# A minibinder for a bacterial L,D-transpeptidase domain protein

The target is a bacterial protein containing an L,D-transpeptidase (L,D-TPase) catalytic domain. Its site consists of a long, largely nonpolar loop, the flanking strands, and a nearby helix end with the loop that follows it.

Target sequence: MDLIVKRVGDGWQASYGGKVWRAAVGRSGIQAEKTEGDGVSPIGCWPILRVLYRADKLAAPPVSVFETARIEPNDGWCDAPDHPDYNRPVSLPFEASHEEMWREDDVYDIVVVLGHNHDPIVPGAGSAIFLHVASEGYGPTAGCAALTREDLLEFLAMARPGTRLCFQGED

Starting binder, 78 residues: QSKEDKLEDRLVDIFKTFAKIASAWYGDKITDDEYKALLDINKAKMKEAKEESDEIEYWVEQLEFNIKQAEEFKKALQ

Backbone model:
């Protein structure tokens, strides 16, 4: 059983086990072709690897069957295609291009790490494709899927071992 | 529905129930004694599931991890 993310009307929905939630995806929509920085949510089914969370911003840790870890102020994620740590967690300060996981906004309050471009990692094929907390108004992401905090916590509590996130193309 | 599918539904329900118990406890909707009583009921359901299958050790380990994490988190709030 997989979390299916797809277009419905003018928007996006995620579904799992008879539940349906409003979602956000990358600004370029769900597409087969993805490169670093293109805003695409990549078609395919990506395993859930682990859950990361901001212990200082949540009322409770996320409950799930997945490995769970806290986000710390010095956590980064390398997005430099030429770097040997491309699409891997890194410690800050870091010498190459990267995301900072300890954000000022709320979108990384919960981050579900997906197995997109993970084994093997292909340089430039995309990085940091997560499932995270939606911004207010469900604004588009840079390629991640997003649910509200409440919907994401509900999904995680019901998700079985081996659940994947599937970005489903049209038709 | 297979016996394995029915067992997994019960295991999911145990996790969903724990999430509700923990959420209520953090929000002070239930006391520490009420939390322990509800947790003990939920743990008994996991013990029954373990008696039915030797192949759910991962679920058991993850529930134990979630319980430890919740109790450490609650202490940090005080």
């Amino acid at each position: 059983m997989d979390l299916i993310v797809k277009r419905v009307g003018d928007g996006w929905q995620a579904s799992y086990g008879g539940k349906v939630w409003r979602a956000a995806v990358g600004r370029s929509g769900i597409q087969a072709e993805k490169t670093e920085g293109d805003g695409v949510s990549p078609i395919g089914c990506w395993p859930i690897l682990r859950v990361l969370y901001r212990a200082d911003k949540l009322a409770a840790p996320p409950v799930s069957v997945f490995e769970t870890a806290r986000i710390e102020p010095n956590d980064g994620w390398c997005d430099a295609p030429d770097h040997p740590d491309y699409n891997r967690p890194v410690s800050l300060p870091f010498e190459a291009s990267h995301e900072e996981m300890w954000r000022e906004d709320d979108v990384y309050d919960i981050v579900v790490v997906l197995g997109h471009n993970h084994d093997p990692i292909v340089p430039g094929a995309g990085s940091a494709i997560f499932l995270h907390v939606a911004s207010e108004g469900y604004g588009p992401t840079a390629g991640c899927a997003a649910l509200t905090r409440e919907d994401l916590l509900e999904f995680l509590a019901m998700a079985r071992p081996g659940t994947r996130l599937c970005f489903q193309g049209e038709d | 529905q297979s016996k394995e599918d029915k067992l997994e539904d019960r295991l999911v329900d145990i996790f969903k129930t724990f999430a509700k118990i923990a959420s209520a406890w953090y929000g002070d909707k239930i006391t520490d004694d009420e939390y322990k009583a509800l947790l003990d009921i939920n743990k008994a359901k996991m013990k029954e599931a373990k008696e039915e299958s030797d192949e759910i050790e991962y679920w058991v380990e993850q529930l134990e991890f979630n319980i430890k994490q919740a109790e450490e988190f609650k202490k940090a709030l005080q």

The binder's first and third helices face two stretches of the target, Tyr53 to Arg70 and Ala157 to Pro161. All structures and binding effects here are computed rather than measured. Each trial mutates the best design so far and is compared with it.

## Helix 1 and the edges of the site

Is the predicted effect of Tyr26Trp on affinity positive, negative, or null? Strongly negative. The binder's Tyr26 rests against target Ala60 and Pro61, whereas the variant has no reliable modelled placement. The larger ring may be too bulky for this part of the loop.

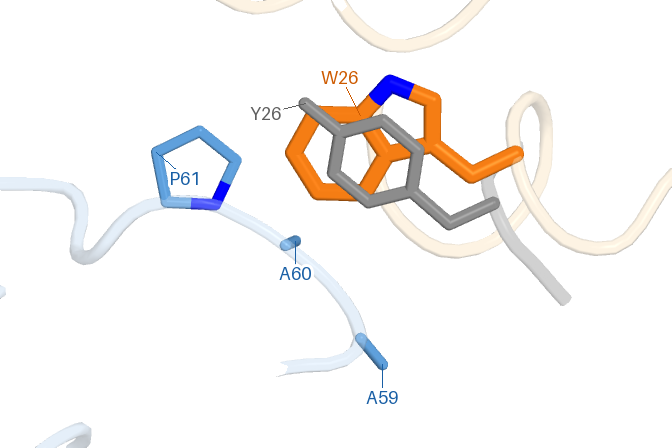
Tyr26Trp is shown near target Ala59, Ala60 and Pro61, with the old side chain gray, the new one orange and target residues blue. In every panel, a dashed line is a polar contact in that particular model; the discussion ignores those that don't recur across predictions.

Does predicted binding go up, go down, or stay flat after Val12Tyr/Tyr26Val? Far down. Binder Val12 ordinarily touches target Met158 and Arg160, and Tyr26 touches Ala60 and Pro61. The variant yields no trustworthy complex, and neither mutation can be blamed alone.

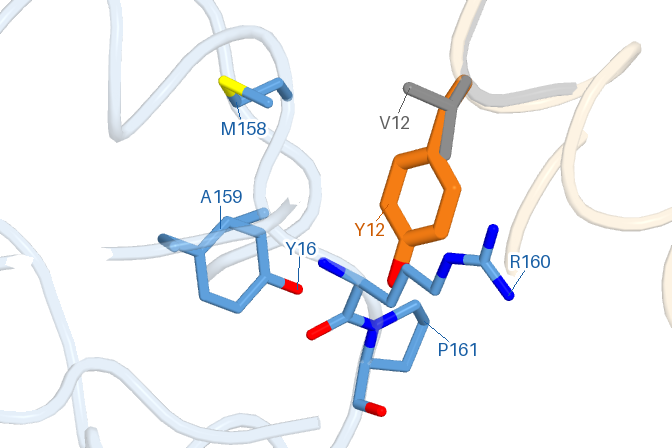
Val12Tyr is overlaid on the earlier pose, beside target Tyr16, Met158, Ala159, Arg160 and Pro161.

Does Glu8Leu help or hurt? It hurts predicted binding badly. Binder Glu8 lies against target Arg160 and forms a salt bridge with it. Leucine cannot pair with that positive charge, which may be why the variant finds no convincing position.

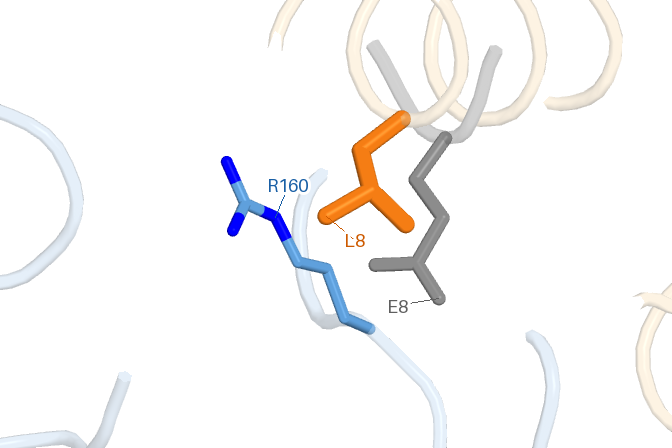
Glu8Leu appears beside target Arg160.

## Both helices across the site

How does the Ala19Arg/Tyr58Phe variant bind compared with the best design so far? More weakly, in the prediction. Binder Arg19 keeps alanine's contact with target Val63, reaches Leu153 and forms a salt bridge with Glu150. On helix 3, Phe58 still meets target Pro161 but loses tyrosine's packing against Val65 and its hydrogen bond to that residue's backbone. Losing the hydroxyl may outweigh the new bridge, though the mutations are not tested separately.

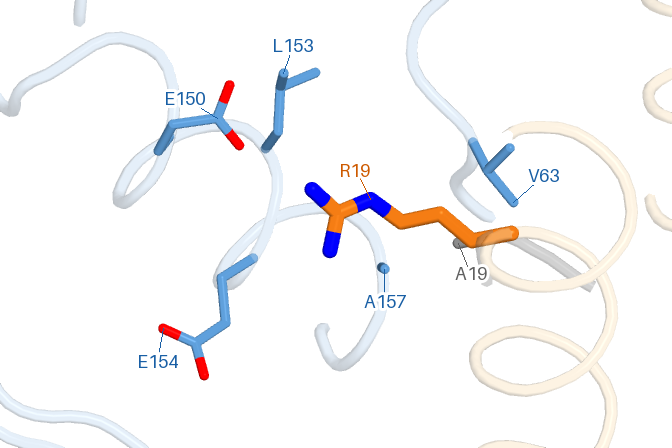
Ala19Arg is shown with target Val63, Glu150, Leu153, Glu154 and Ala157.

What is the verdict on Asp5Glu/Gln69Asn? Favorable: predicted binding is stronger, and both mutations are carried forward. Binder Asp5 only grazes target Arg160, and Glu5 has no steady partner. The shorter Asn69 keeps glutamine's contact with target Pro61 but, in this model, neither packs against Tyr53 nor hydrogen-bonds to it. These contacts do not explain the gain.

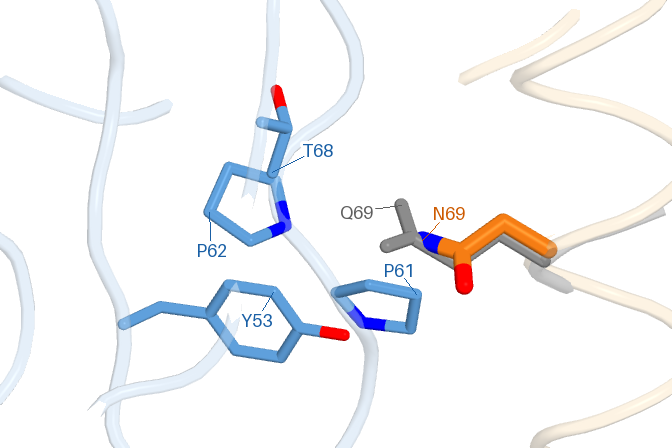
Gln69Asn is shown with target Tyr53, Pro61, Pro62 and Thr68.

How does Gln62Asp compare with the best design so far in predicted affinity? It falls far short. Binder Gln62 leans on target Val65, while the variant cannot be placed with confidence. Aspartate's short, charged side chain is probably a poor neighbor for that nonpolar residue.

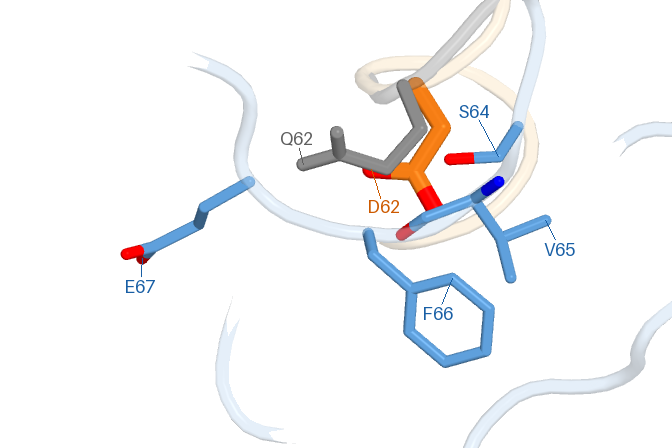
Gln62Asp is overlaid on the earlier pose, beside target Ser64, Val65, Phe66 and Glu67.

## The nonpolar middle of the interface

Is the computed effect of Lys16Val on affinity positive, negative, or null? Strongly positive, and Val16 is kept. Both binder side chains contact Ala157 and Met158 at the end of the target helix. A compact hydrocarbon plausibly suits this patch better than a flexible, charged lysine. Elsewhere, binder Glu8 gains packing against target Arg160, and binder Asn69 leaves target Pro61.

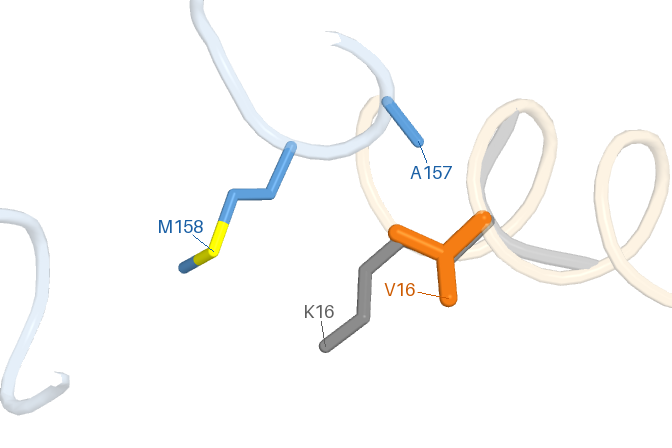
Lys16Val appears beside target Ala157 and Met158.

Is expected binding up, down, or flat after Val12Phe/Ala19Trp? Sharply down. Both larger binder residues keep their old partners, with Phe12 adding target Val65 and Trp19 adding Ser64 and Ala157. Helix 3 also gains contacts with target Glu67 and Thr68. However, binder Phe15 loses target Ser64, and binder Val16 loses Ala157 and Met158. Together the rings seem to shift the binder out of a better fit.

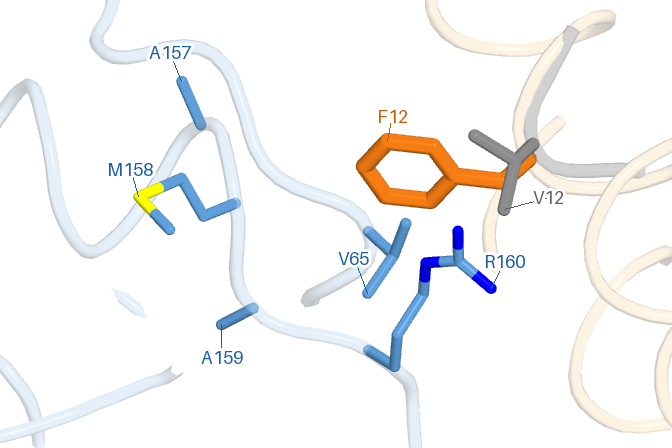
Val12Phe is shown with the old binder overlaid on the new pose, near target Val65, Ala157, Met158, Ala159 and Arg160.

Does Glu8Trp/Phe15Leu help or hurt? It greatly hurts predicted binding, and no dependable complex emerges. The binder gives up both an acid that pairs with target Arg160 and a ring that covers target Ser64 and Val65. Either loss could matter.

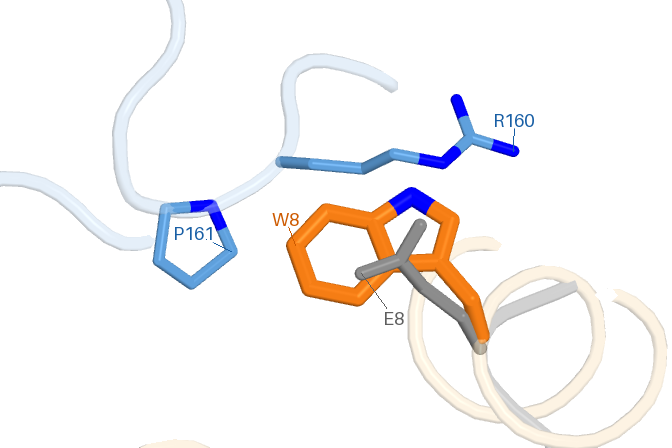
Glu8Trp is overlaid on the earlier pose, beside target Arg160 and Pro161.

How does the Trp59Phe/Phe65Gln variant bind relative to the best design so far? Much more weakly, as modelled. Binder Phe59 retains tryptophan's contacts with target Val65 and Pro161 but misses Arg160. Binder Gln65 only brushes target Thr68, where phenylalanine packs. Helix 1 gains contacts with target Val63, Pro161 and Arg160, yet its Glu8 stops packing against Arg160 and its Val16 leaves Ala157 and Met158. Reducing the aromatic surface of helix 3 may therefore reseat the whole binder.

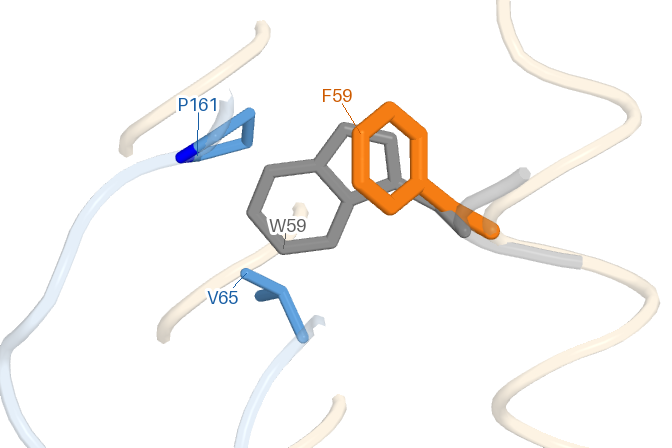
Trp59Phe is shown with the old binder overlaid on the new pose, near target Val65 and Pro161.

What is the verdict on Phe15Leu alone? Very unfavorable: predicted binding is far weaker, with no credible bound arrangement. Leucine is nonpolar too, but apparently cannot replace the binder's broad ring over target Ser64 and Val65. This mutation could account for the earlier Glu8Trp/Phe15Leu result, leaving the effect of Glu8Trp unknown.

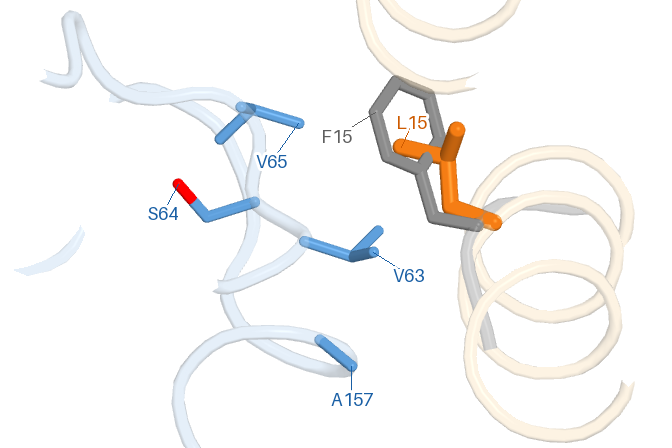
Phe15Leu is shown with target Val63, Ser64, Val65 and Ala157.

## Beside the target's Arg160

How does Asp9Arg compare with the best design so far in computed affinity? It falls far below. Binder Asp9 forms a salt bridge with target Arg160, whereas Arg9 puts a positive charge beside it. Repulsion is the likely cost, despite renewed contact between binder Asn69 and target Pro61.

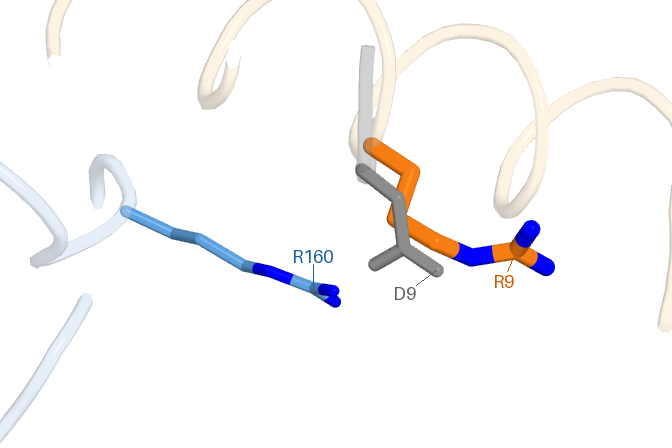
Asp9Arg appears beside target Arg160.

Is the predicted effect of Asp9Ser on affinity positive, negative, or null? Negative. Binder Ser9 trades the salt bridge with target Arg160 for a hydrogen bond, and binder Asn69 again meets target Pro61. The order at this position, acidic above neutral above basic, suggests that charge matters.

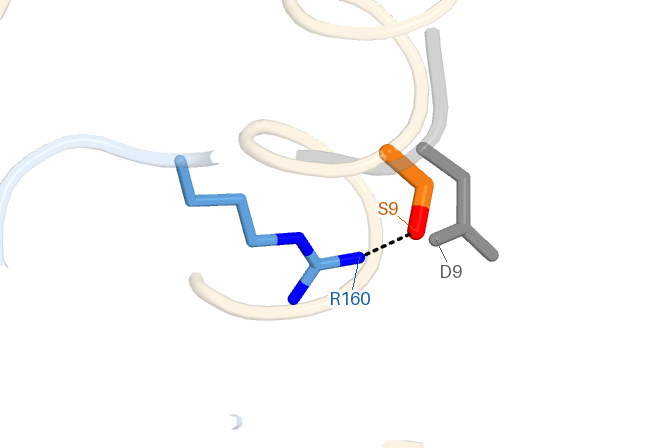
Asp9Ser appears beside target Arg160.

## Along the long loop and its strands

Is modelled binding up, down, or flat after Tyr26Ile? Up, and Ile26 is carried forward. This binder residue keeps tyrosine's contact with target Ala60 but releases Pro61, while binder Phe73 gains target Tyr53. A smaller side chain may let this end settle better, consistent with tryptophan's poor result. Valine is smaller too, but appears only with Val12Tyr, so its own effect is unknown.

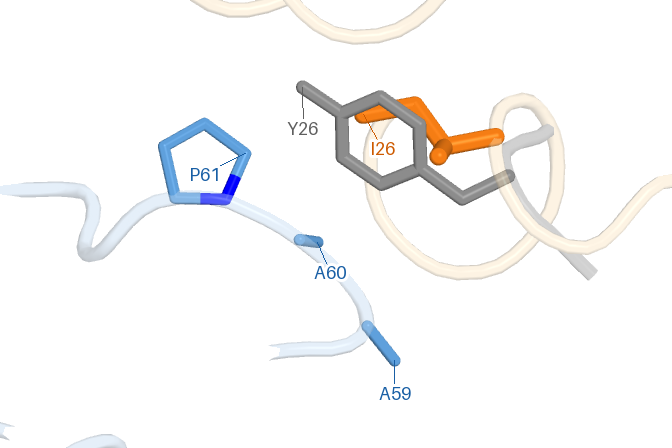
Tyr26Ile is shown with target Ala59, Ala60 and Pro61.

Does Gln62Ile/Asn69Ile help or hurt? It hurts predicted binding severely. In the best design so far, Gln62 touches target Val65, and Asn69 now hydrogen-bonds to target Tyr53. Isoleucine's side chain cannot make that bond, but with two mutations and no reliable structure, the cause remains uncertain.

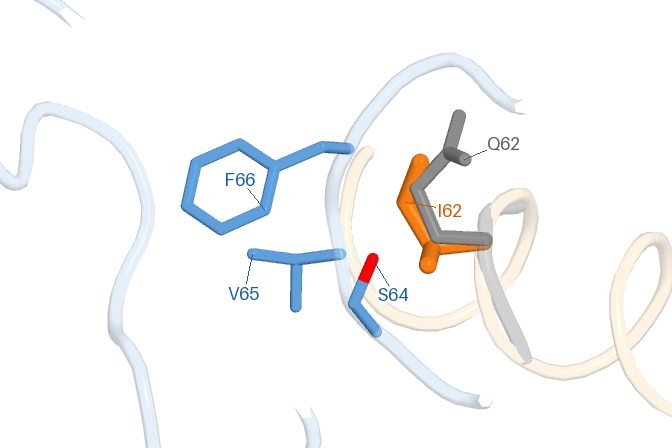
Gln62Ile is overlaid on the earlier pose, beside target Ser64, Val65 and Phe66.

How does the Gln62Lys variant bind next to the best design so far? About equally in the prediction, so Gln62 stays. Both binder residues rest on target Val65. Their unbranched stems may supply a fit that aspartate cannot, even when the tip is charged.

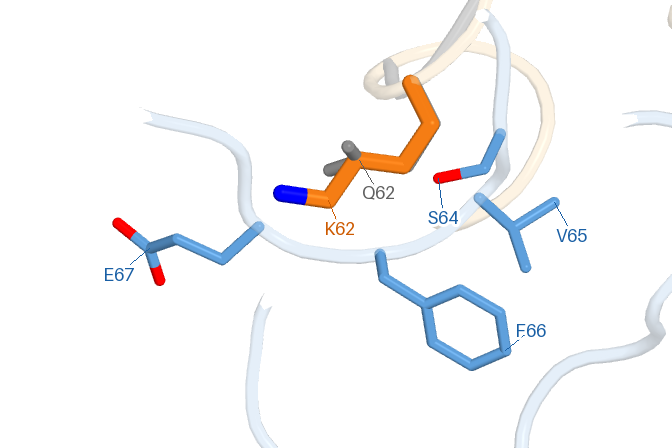
Gln62Lys is shown with target Ser64, Val65, Phe66 and Glu67.

What is the verdict on Asn69Asp? Indifferent: predicted binding hardly changes, and Asn69 stays. Binder Asp69 preserves the hydrogen bond to target Tyr53 and adds a salt bridge with Arg70. The cost of drawing those charges out of water may cancel their attraction.

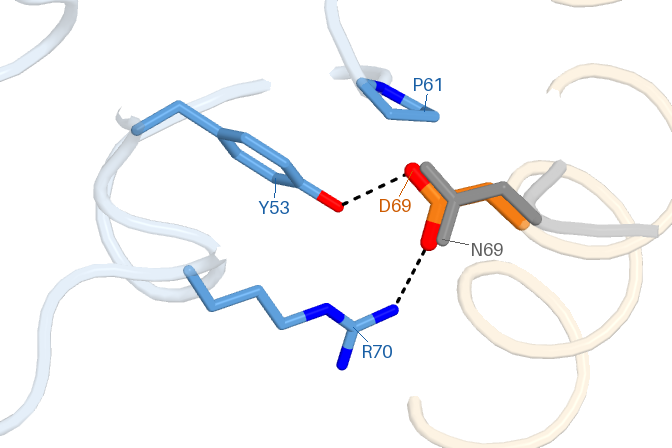
Asn69Asp is shown with target Tyr53, Pro61 and Arg70.

## The whole interface

The best design overall carries Asp5Glu/Lys16Val/Tyr26Ile/Gln69Asn. Its interface is modelled with confidence, and it is predicted to bind far better than the start.

Final sequence: QSKEEKLEDRLVDIFVTFAKIASAWIGDKITDDEYKALLDINKAKMKEAKEESDEIEYWVEQLEFNIKNAEEFKKALQ

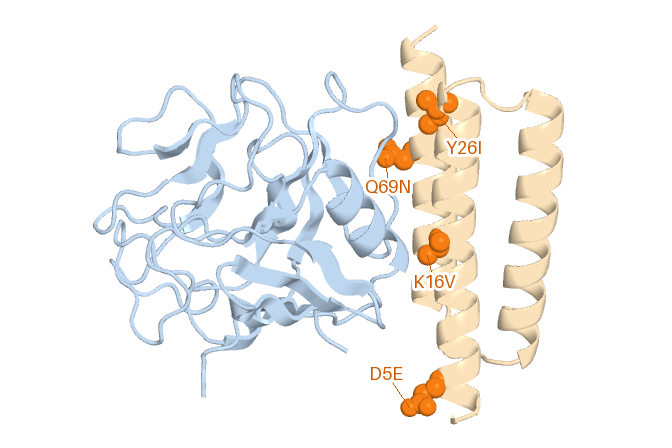
The final complex has the target in pale blue and the binder in pale orange, with side chains that differ from the start as orange spheres.

The predictions favor acids at binder positions 8 and 9, facing target Arg160, and phenylalanine at 15, over target Ser64 and Val65. They also favor compact nonpolar side chains: valine at 16 against target Ala157 and Met158, and isoleucine at 26 against Ala60.

On helix 3, position 62 accepts glutamine or lysine beside target Val65, and 69 accepts asparagine or aspartate beside Tyr53. Keeping binder Val12 and Ala19 small and retaining Tyr58, Trp59 and Phe65 also looks preferable, although that evidence comes from paired mutations. Binder Phe18, Asn66 and Phe73 contact the long loop but remain untested.

The predictions argue against removing either acid near target Arg160, leucine at binder position 15, tryptophan at 26, aspartate at 62, and large rings at 12 and 19 together. Added contacts offer little when the existing fit is disturbed.